The starting design is an antibody Fv that rests against a helix-turn-helix transcriptional regulator from a Candidatus Competibacteraceae bacterium, using all three VH CDR loops and the first and third of VL.

Starting design: VH: QVQLVQSGAEVKKPGASVKVSCKASGYNFTDGYMVWVRQAPGQGLEWMGDLLVFFDEAFYSENFKGRVTMTRDTSTSTVYMELSSLRSEDTAVYYCARLDPDYGALDHWGQGTLVTVSS VL: DIQMTQSPSSLSASVGDRVTITCQASQDIENELSWYQQKPGKAPKLLIYYASNLADGVPSRFSGSGSGQDYTLTISSLQPEDFATYYCLQSYDHPYTFGQGTKLEIK

Target: MSDDVGHAIVIRRAILKMTQADLARRVGVTRNYISMIETGERPLTDDLLQKISAALGCKPEELTKWQQVA

Structure prediction before any mutation:
């Protein structure tokens, strides 16, 4: 698994000092749903990726390609 | 103001399917989740699943082993719950309820739909 | 799965009594707990959300408290219209789970 979008979200939230609940509120979903995305328990859809990246102030590819070289 | 109006009572035989509708009004239909909860006669409340309406994304209780499907029709502001392979223990009142994603609370409920499964 | 243990399963009390009902979660649910009242033949009605916030239109005699695993619904002065079954719900993690209910009978 060369791309870990959930891990990228966790890192980006931490830099912005945002909780899961803070991100969830900006996107209009439950904290539980954000948690499932971050752990990989639930796949991230293209539409949700757009809303999450906007809430984090980044481009979608900054999330999907976060760990490509790690 | 917020109203959730469900379809009428149903009588079914074992092995059939039932599809219950829940029509929403008084708010932006695509905001938040629609949740389905059932209550067998004389029993407590059971979460069946929820639908994140905007994204058309459902989360189902494993207790139904894939027998439940939740869908929506944005043109009519209606959510549907279909339960297949009905058994006698599926006799219950089925409720839809709106979930506030900030607090996880079911703040508005439909009136309930009695589904009776009898041979 | 998170189990919700609600107690007591039933109780009788007089008008004017102070009544408490408890829910215990099998793990920390970070206040993602709500309380509902259900009268016979009716849909449940939200009373308390996020452990302690009173829902709109709910009488101030209802209050919620608790944190972590232990949560309490209190009715400070019981009224005749409070005859009902009460449920808690955890919405912290799927599957969402209700307590088994508390039937409150008024003498």
């Amino acid at each position: 698994m060369s791309d870990d979008v959930g891990h990228a979200i966790v890192i980006r939230r931490a830099i912005l000092k945002m909780t899961q609940a803070d991100l969830a509120r900006r996107v209009g979903v439950t904290r539980n749903y954000i948690s499932m995305i971050e752990t990989g328990e639930r796949p991230l859809t293209d539409d949700l990726l757009q809303k999450i990246s906007a809430a984090l102030g980044c481009k979608p590819e900054e999330l999907t390609k976060w760990q490509q070289v790690a | 103001q917020v109203q959730l109006v469900q379809s009428g009572a149903e009588v079914k035989k074992p092995g059939a399917s039932v599809k219950v509708s829940c029509k929403a009004s008084g708010y932006n239909f695509t905001d938040g989740y629609m949740v389905w909860v059932r209550q067998a006669p004389g029993q407590g409340l059971e979460w069946m699943g929820d639908l994140l309406v905007f994204f058309d994304e459902a989360f189902y209780s494993e207790n139904f082993k894939g027998r439940v499907t939740m869908t929506r029709d944005t043109s009519t502001s209606t959510v549907y719950m279909e339960l297949s392979s009905l058994r006698s223990e599926d006799t219950a009142v089925y409720y839809c309820a709106r979930l506030d994603p900030d607090y996880g609370a079911l703040d508005h409920w439909g009136q309930g739909t009695l589904v009776t499964v009898s041979s | 799965d998170i189990q919700m243990t609600q107690s007591p399963s039933s109780l009788s009390a007089s008008v004017g009594d102070r009544v408490t009902i408890t829910c215990q979660a099998s793990q920390d649910i970070e206040n993602e707990l709500s309380w509902y009242q259900q009268k016979p033949g009716k849909a449940p009605k939200l009373l308390i959300y996020y452990a302690s916030n009173l829902a709109d239109g709910v009488p101030s005699r209802f209050s919620g408290s608790g944190s972590g695993q232990d949560y309490t619904l209190t009715i400070s002065s019981l009224q005749p219209e409070d005859f009902a079954t009460y449920y808690c719900l955890q919405s912290y993690d799927h599957p969402y789970t209700f307590g088994q209910g508390t039937k409150l009978e008024i003498k």

Numbering is sequential along each chain. VH covers target Gly28 to Thr30, Tyr33 and Met36, and reaches Arg25, Arg42 and the helix bearing Asp47, Leu48 and Lys51. VL meets target Arg31 and Asn32. The structures and all effects on binding are a model's predictions, presumably sensible but never measured. Each trial mutates the best design so far, called the reference.

What happens with VH Y33T and F59E? VH Tyr33 lies against target Val29 and Thr30 and hydrogen-bonds to the latter, while VH Phe59 touches target Tyr33, Met36 and Arg42. The variant is predicted to bind more weakly. It has no reliable pose, but losing both rings probably removes useful packing.

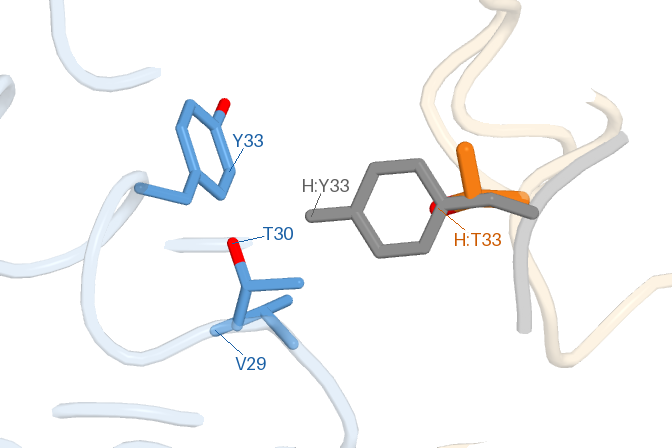
VH Y33T overlaid on the reference pose, with the old side chain gray, the new one orange, and target Val29, Thr30 and Tyr33 blue. Only one of the repeated predictions is pictured each time, with dashes for its possible hydrogen bonds; the text follows the consensus of the predictions, so the two can differ.

How do VH L52E and E57L fare? VH Leu52 contacts target Val29 and Tyr33; VH Glu57 hydrogen-bonds to that tyrosine and forms a salt bridge with target Arg42. The modelled interaction gets much weaker. The new contacts are uncertain, though the swap plausibly puts charge on a nonpolar patch while depriving the arginine of its partner.

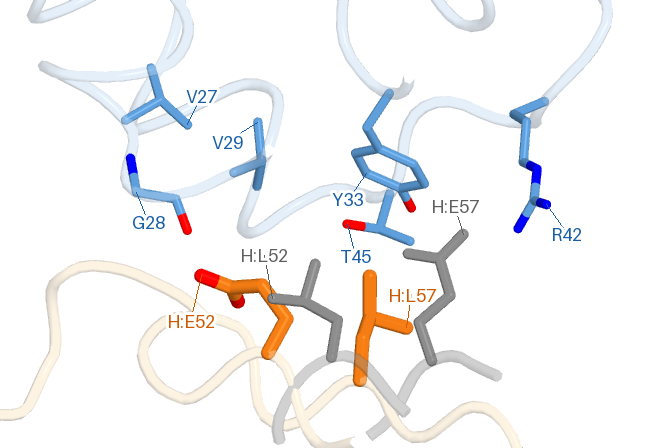
VH L52E and E57L near target Val29, Tyr33 and Arg42.

What if VH Y33T comes with VH F54Q? The tyrosine holds target Val29 and Thr30, and the phenylalanine leans on target Lys51. This pair is computed to be strongly unfavorable. No dependable pose emerges; threonine may be too short to replace the tyrosine, but neither mutation is tested alone.

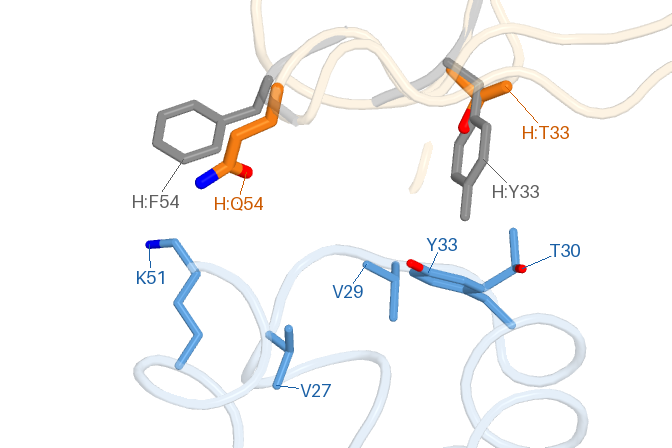
VH Y33T and F54Q overlaid on the reference pose, with target Val29, Thr30 and Lys51.

What do VL E32L and Y92W do? Both original residues engage target Arg31, Glu32 through a salt bridge and Tyr92 through packing and a backbone hydrogen bond. The mutations are predicted to weaken binding greatly. The placement is unclear, but leucine cannot pair with a charge, and tryptophan may crowd the arginine.

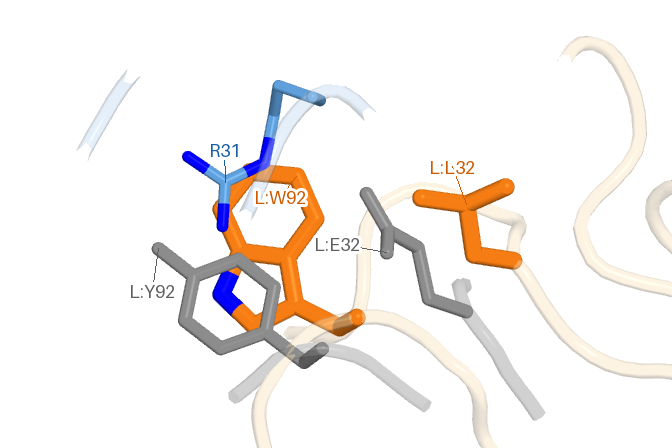
VL E32L and Y92W beside target Arg31.

How about VH P101F with VL E32Q? The proline sits against the target's Gly28 to Thr30 loop, and the glutamate pairs with target Arg31. Much weaker binding is predicted, with no settled pose. Glutamine lacks the charge, and phenylalanine could disturb a close fit that depends on proline's compact, rigid ring.

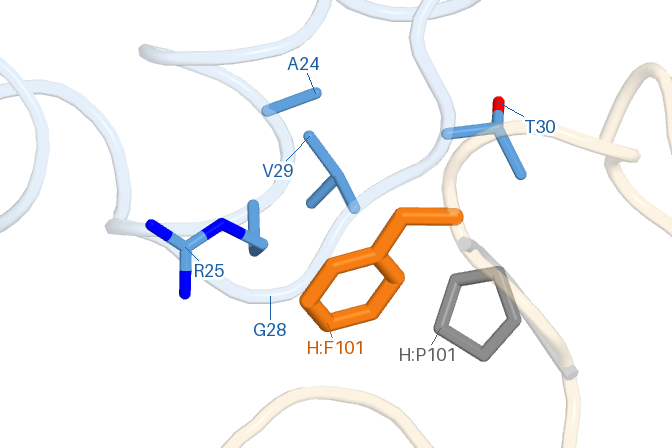
VH P101F with target Arg25, Gly28, Val29 and Thr30.

What follows from VH L52G and D102Y? The leucine touches target Val29 and Tyr33, and the aspartate forms a salt bridge with target Arg25. The modelled interaction becomes far weaker. Although the geometry is unresolved, lost nonpolar packing and a lost charge pair could both contribute.

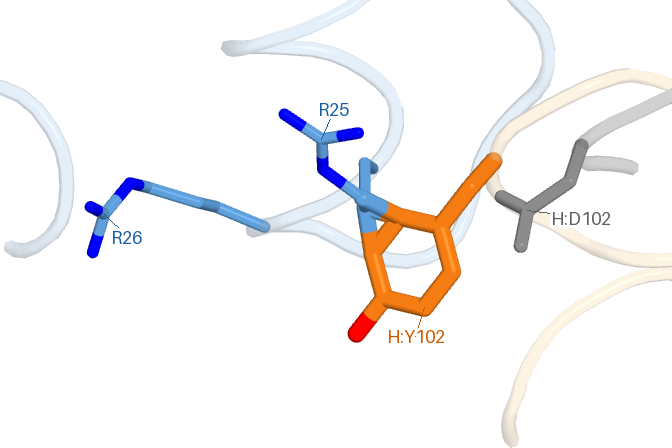
VH D102Y near target Arg25 and Arg26.

What happens when VH F54L accompanies VH P101F? The original residues contact target Lys51 and the Gly28 to Thr30 loop, respectively. The variant is predicted to bind far more weakly and cannot be placed reliably. P101F is common to this result and an earlier large loss, which casts suspicion on it without isolating it.

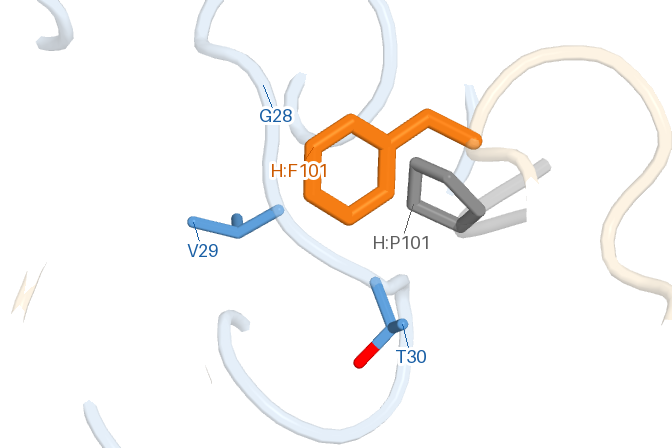
VH P101F beside target Gly28, Val29 and Thr30.

How does VH L52E fare alongside VL D93L? VH Leu52 rests on target Val29 and Tyr33, while VL Asp93 forms a salt bridge with target Arg31. The combination is computed to be unfavorable. With no trustworthy pose, one can only infer a cost from burying glutamate, perhaps with a contribution from the new leucine.

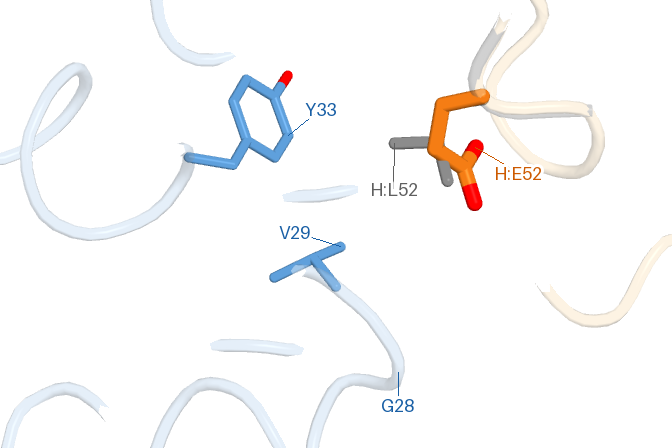
VH L52E overlaid on the reference pose, with target Gly28, Val29 and Tyr33.

What comes of VH E57Y and VL H94N? The glutamate engages target Tyr33 and Arg42, and the histidine hydrogen-bonds to target Asn32. Together they are predicted to weaken binding sharply. The new contacts are unclear, but removing the acid beside Arg42 is a plausible cause.

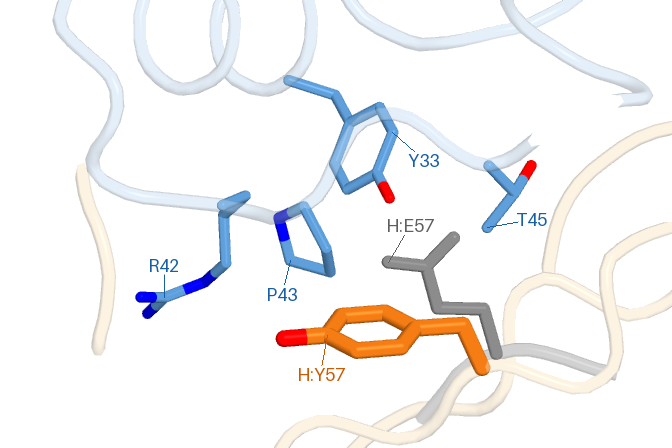
VH E57Y near target Tyr33, Arg42, Pro43 and Thr45.

What do VH F54E and VL D93T do? The phenylalanine lies against target Lys51, and the aspartate pairs with target Arg31. This variant is predicted to bind much more tightly and becomes the reference. VH Glu54 forms a salt bridge with Lys51, while VL Thr93 only grazes target Asn32. Hydrogen bonds from VH Tyr33 to the target Thr30 side chain and from VL His94 to Asn32 drop out. The new charge pair may outweigh these losses, especially as Arg31 still has VL Glu32, but the two mutations share the credit.

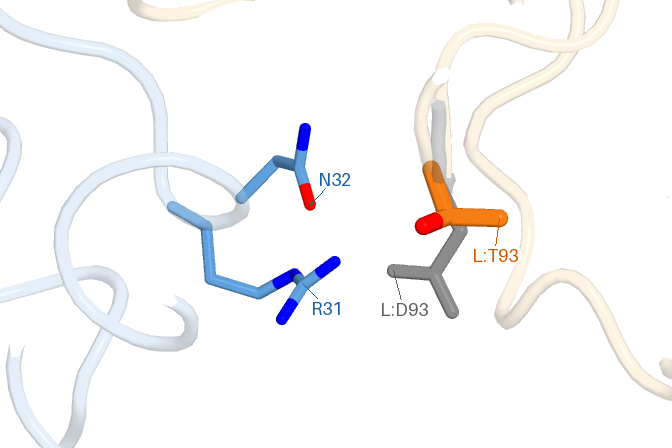
VL D93T beside target Arg31 and Asn32.

How does this reference respond to VH E57Y and VL Y96N? The glutamate still holds target Tyr33 and Arg42, whereas VL Tyr96 just brushes target Thr30 and Asn32. The modelled interaction gets much weaker, leaving no convincing pose. Losing the Arg42 salt bridge again offers a likely explanation, though Y96N may also matter.

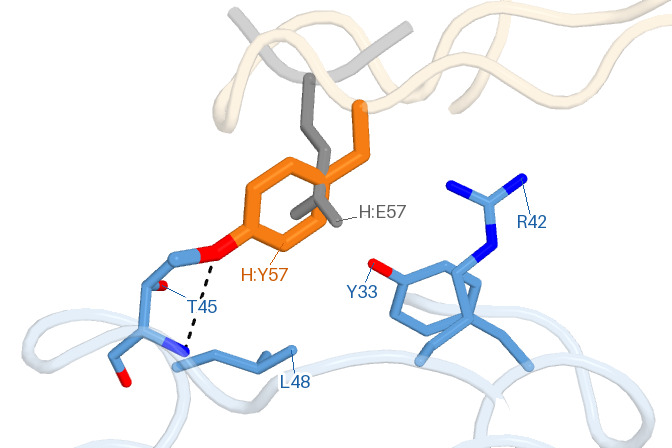
VH E57Y with target Tyr33, Arg42, Thr45 and Leu48.

What about VH E57D with VL H94Y? The glutamate packs against and bonds to target Tyr33 and Arg42; the histidine now only skims target Asn32 and Met36. The pair is predicted to strengthen binding, and both mutations join the reference. VH Asp57 keeps the hydrogen bond and salt bridge with less packing, and VL Tyr94 settles against Met36, although VH Phe59 loses contact with target Tyr33. A shorter acid apparently suffices, and an aromatic ring may suit methionine's nonpolar side chain.

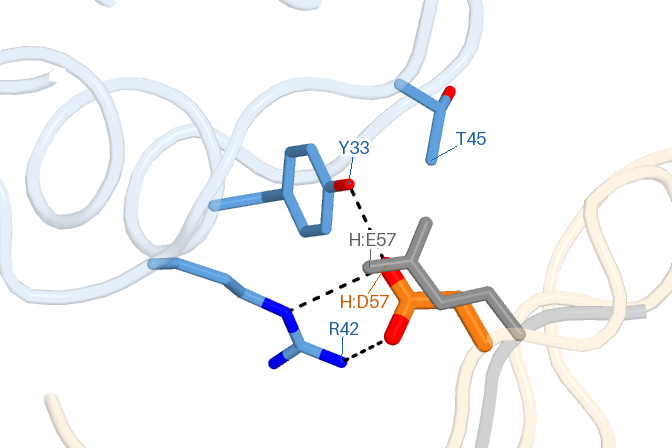
VH E57D near target Tyr33, Arg42 and Thr45.

What is the effect of VH F55L and D102E? The phenylalanine spans target Asp47, Leu48 and Lys51, while the aspartate by now scarcely reaches target Arg25. Predicted binding is about the same, so the reference stays. VH Glu102 forms a salt bridge with Arg25, but VH Leu55 misses Lys51. Elsewhere, VH Asp57 gains packing against target Tyr33 and VH Phe59 leaves target Met36. These gains and losses may cancel.

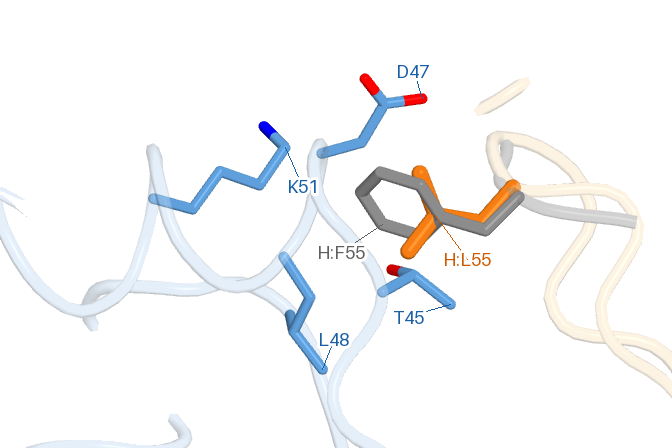
VH F55L beside target Asp47, Leu48 and Lys51.

How do VH A58P and Y103I fare? The alanine now has only marginal contact with target Arg42, and the tyrosine has no consistent target partner. The modelled interaction is essentially unchanged, and neither mutation is kept. VH Pro58 and Asp57 gain backbone hydrogen bonds to Arg42, while VH Ile103 finds no steady contact. The contacts do not explain why these bonds bring no benefit.

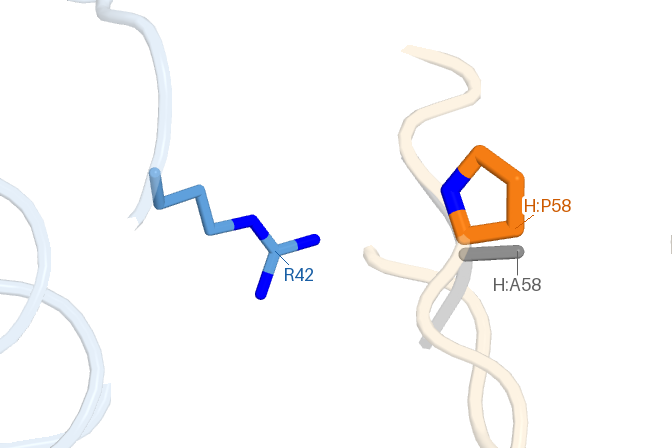
VH A58P beside target Arg42.

What happens with VH Y33E and VL E32Y? VH Tyr33 covers target Val29 and Thr30, once again hydrogen-bonding to the threonine's side chain as well as its backbone; VL Glu32 packs and pairs with target Arg31. The change is computed to be unfavorable. VH Glu33 hardly reaches Thr30, and VL Tyr32 keeps the packing without the salt bridge. Renewed contact between VH Phe59 and target Tyr33 seems insufficient to compensate.

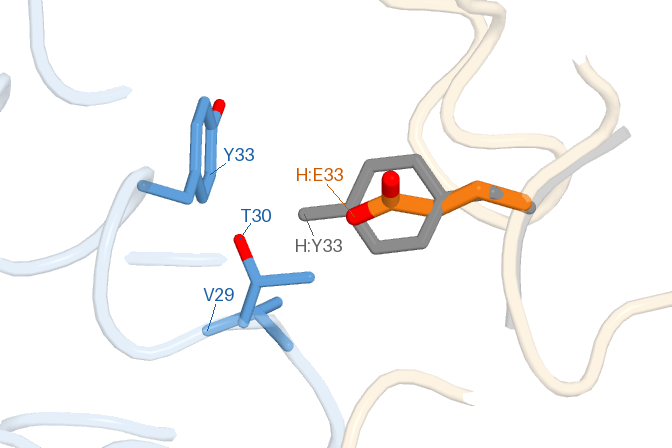
VH Y33E near target Val29, Thr30 and Tyr33.

The best design overall carries VH F54E and E57D with VL D93T and H94Y. It is predicted to bind much more tightly than the start, and its interface is modelled with moderate confidence.

Final design: VH: QVQLVQSGAEVKKPGASVKVSCKASGYNFTDGYMVWVRQAPGQGLEWMGDLLVEFDDAFYSENFKGRVTMTRDTSTSTVYMELSSLRSEDTAVYYCARLDPDYGALDHWGQGTLVTVSS VL: DIQMTQSPSSLSASVGDRVTITCQASQDIENELSWYQQKPGKAPKLLIYYASNLADGVPSRFSGSGSGQDYTLTISSLQPEDFATYYCLQSYTYPYTFGQGTKLEIK

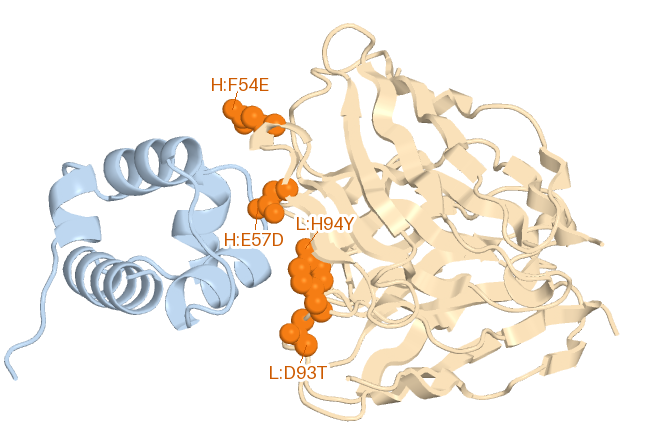
The whole final complex, with the target pale blue, the binder pale orange and the mutated side chains as orange spheres.

For this target, the predictions favor acids facing its basic residues: VH Glu54 for Lys51, VH Asp57 for Arg42 and VL Glu32 for Arg31. Between these, they favor close packing, with VH Tyr33 and Pro101 on the target loop around Val29 and Thr30, and nonpolar VH Leu52 against target Val29 and Tyr33. Aromatic rings complete the interface: VH Phe59 and VL Tyr94 on target Met36, VL Tyr92 on target Arg31, and VH Phe55 near target Leu48, where leucine also appears tolerable.

The predictions argue against removing the acid at VH 57 or VL 32, shortening VH Tyr33, placing charge or glycine at VH 52, or putting a bulky ring at VH 101. The salt bridge from VL 93 appears dispensable. Because the mutations all come in pairs, each preference at a single position remains an inference.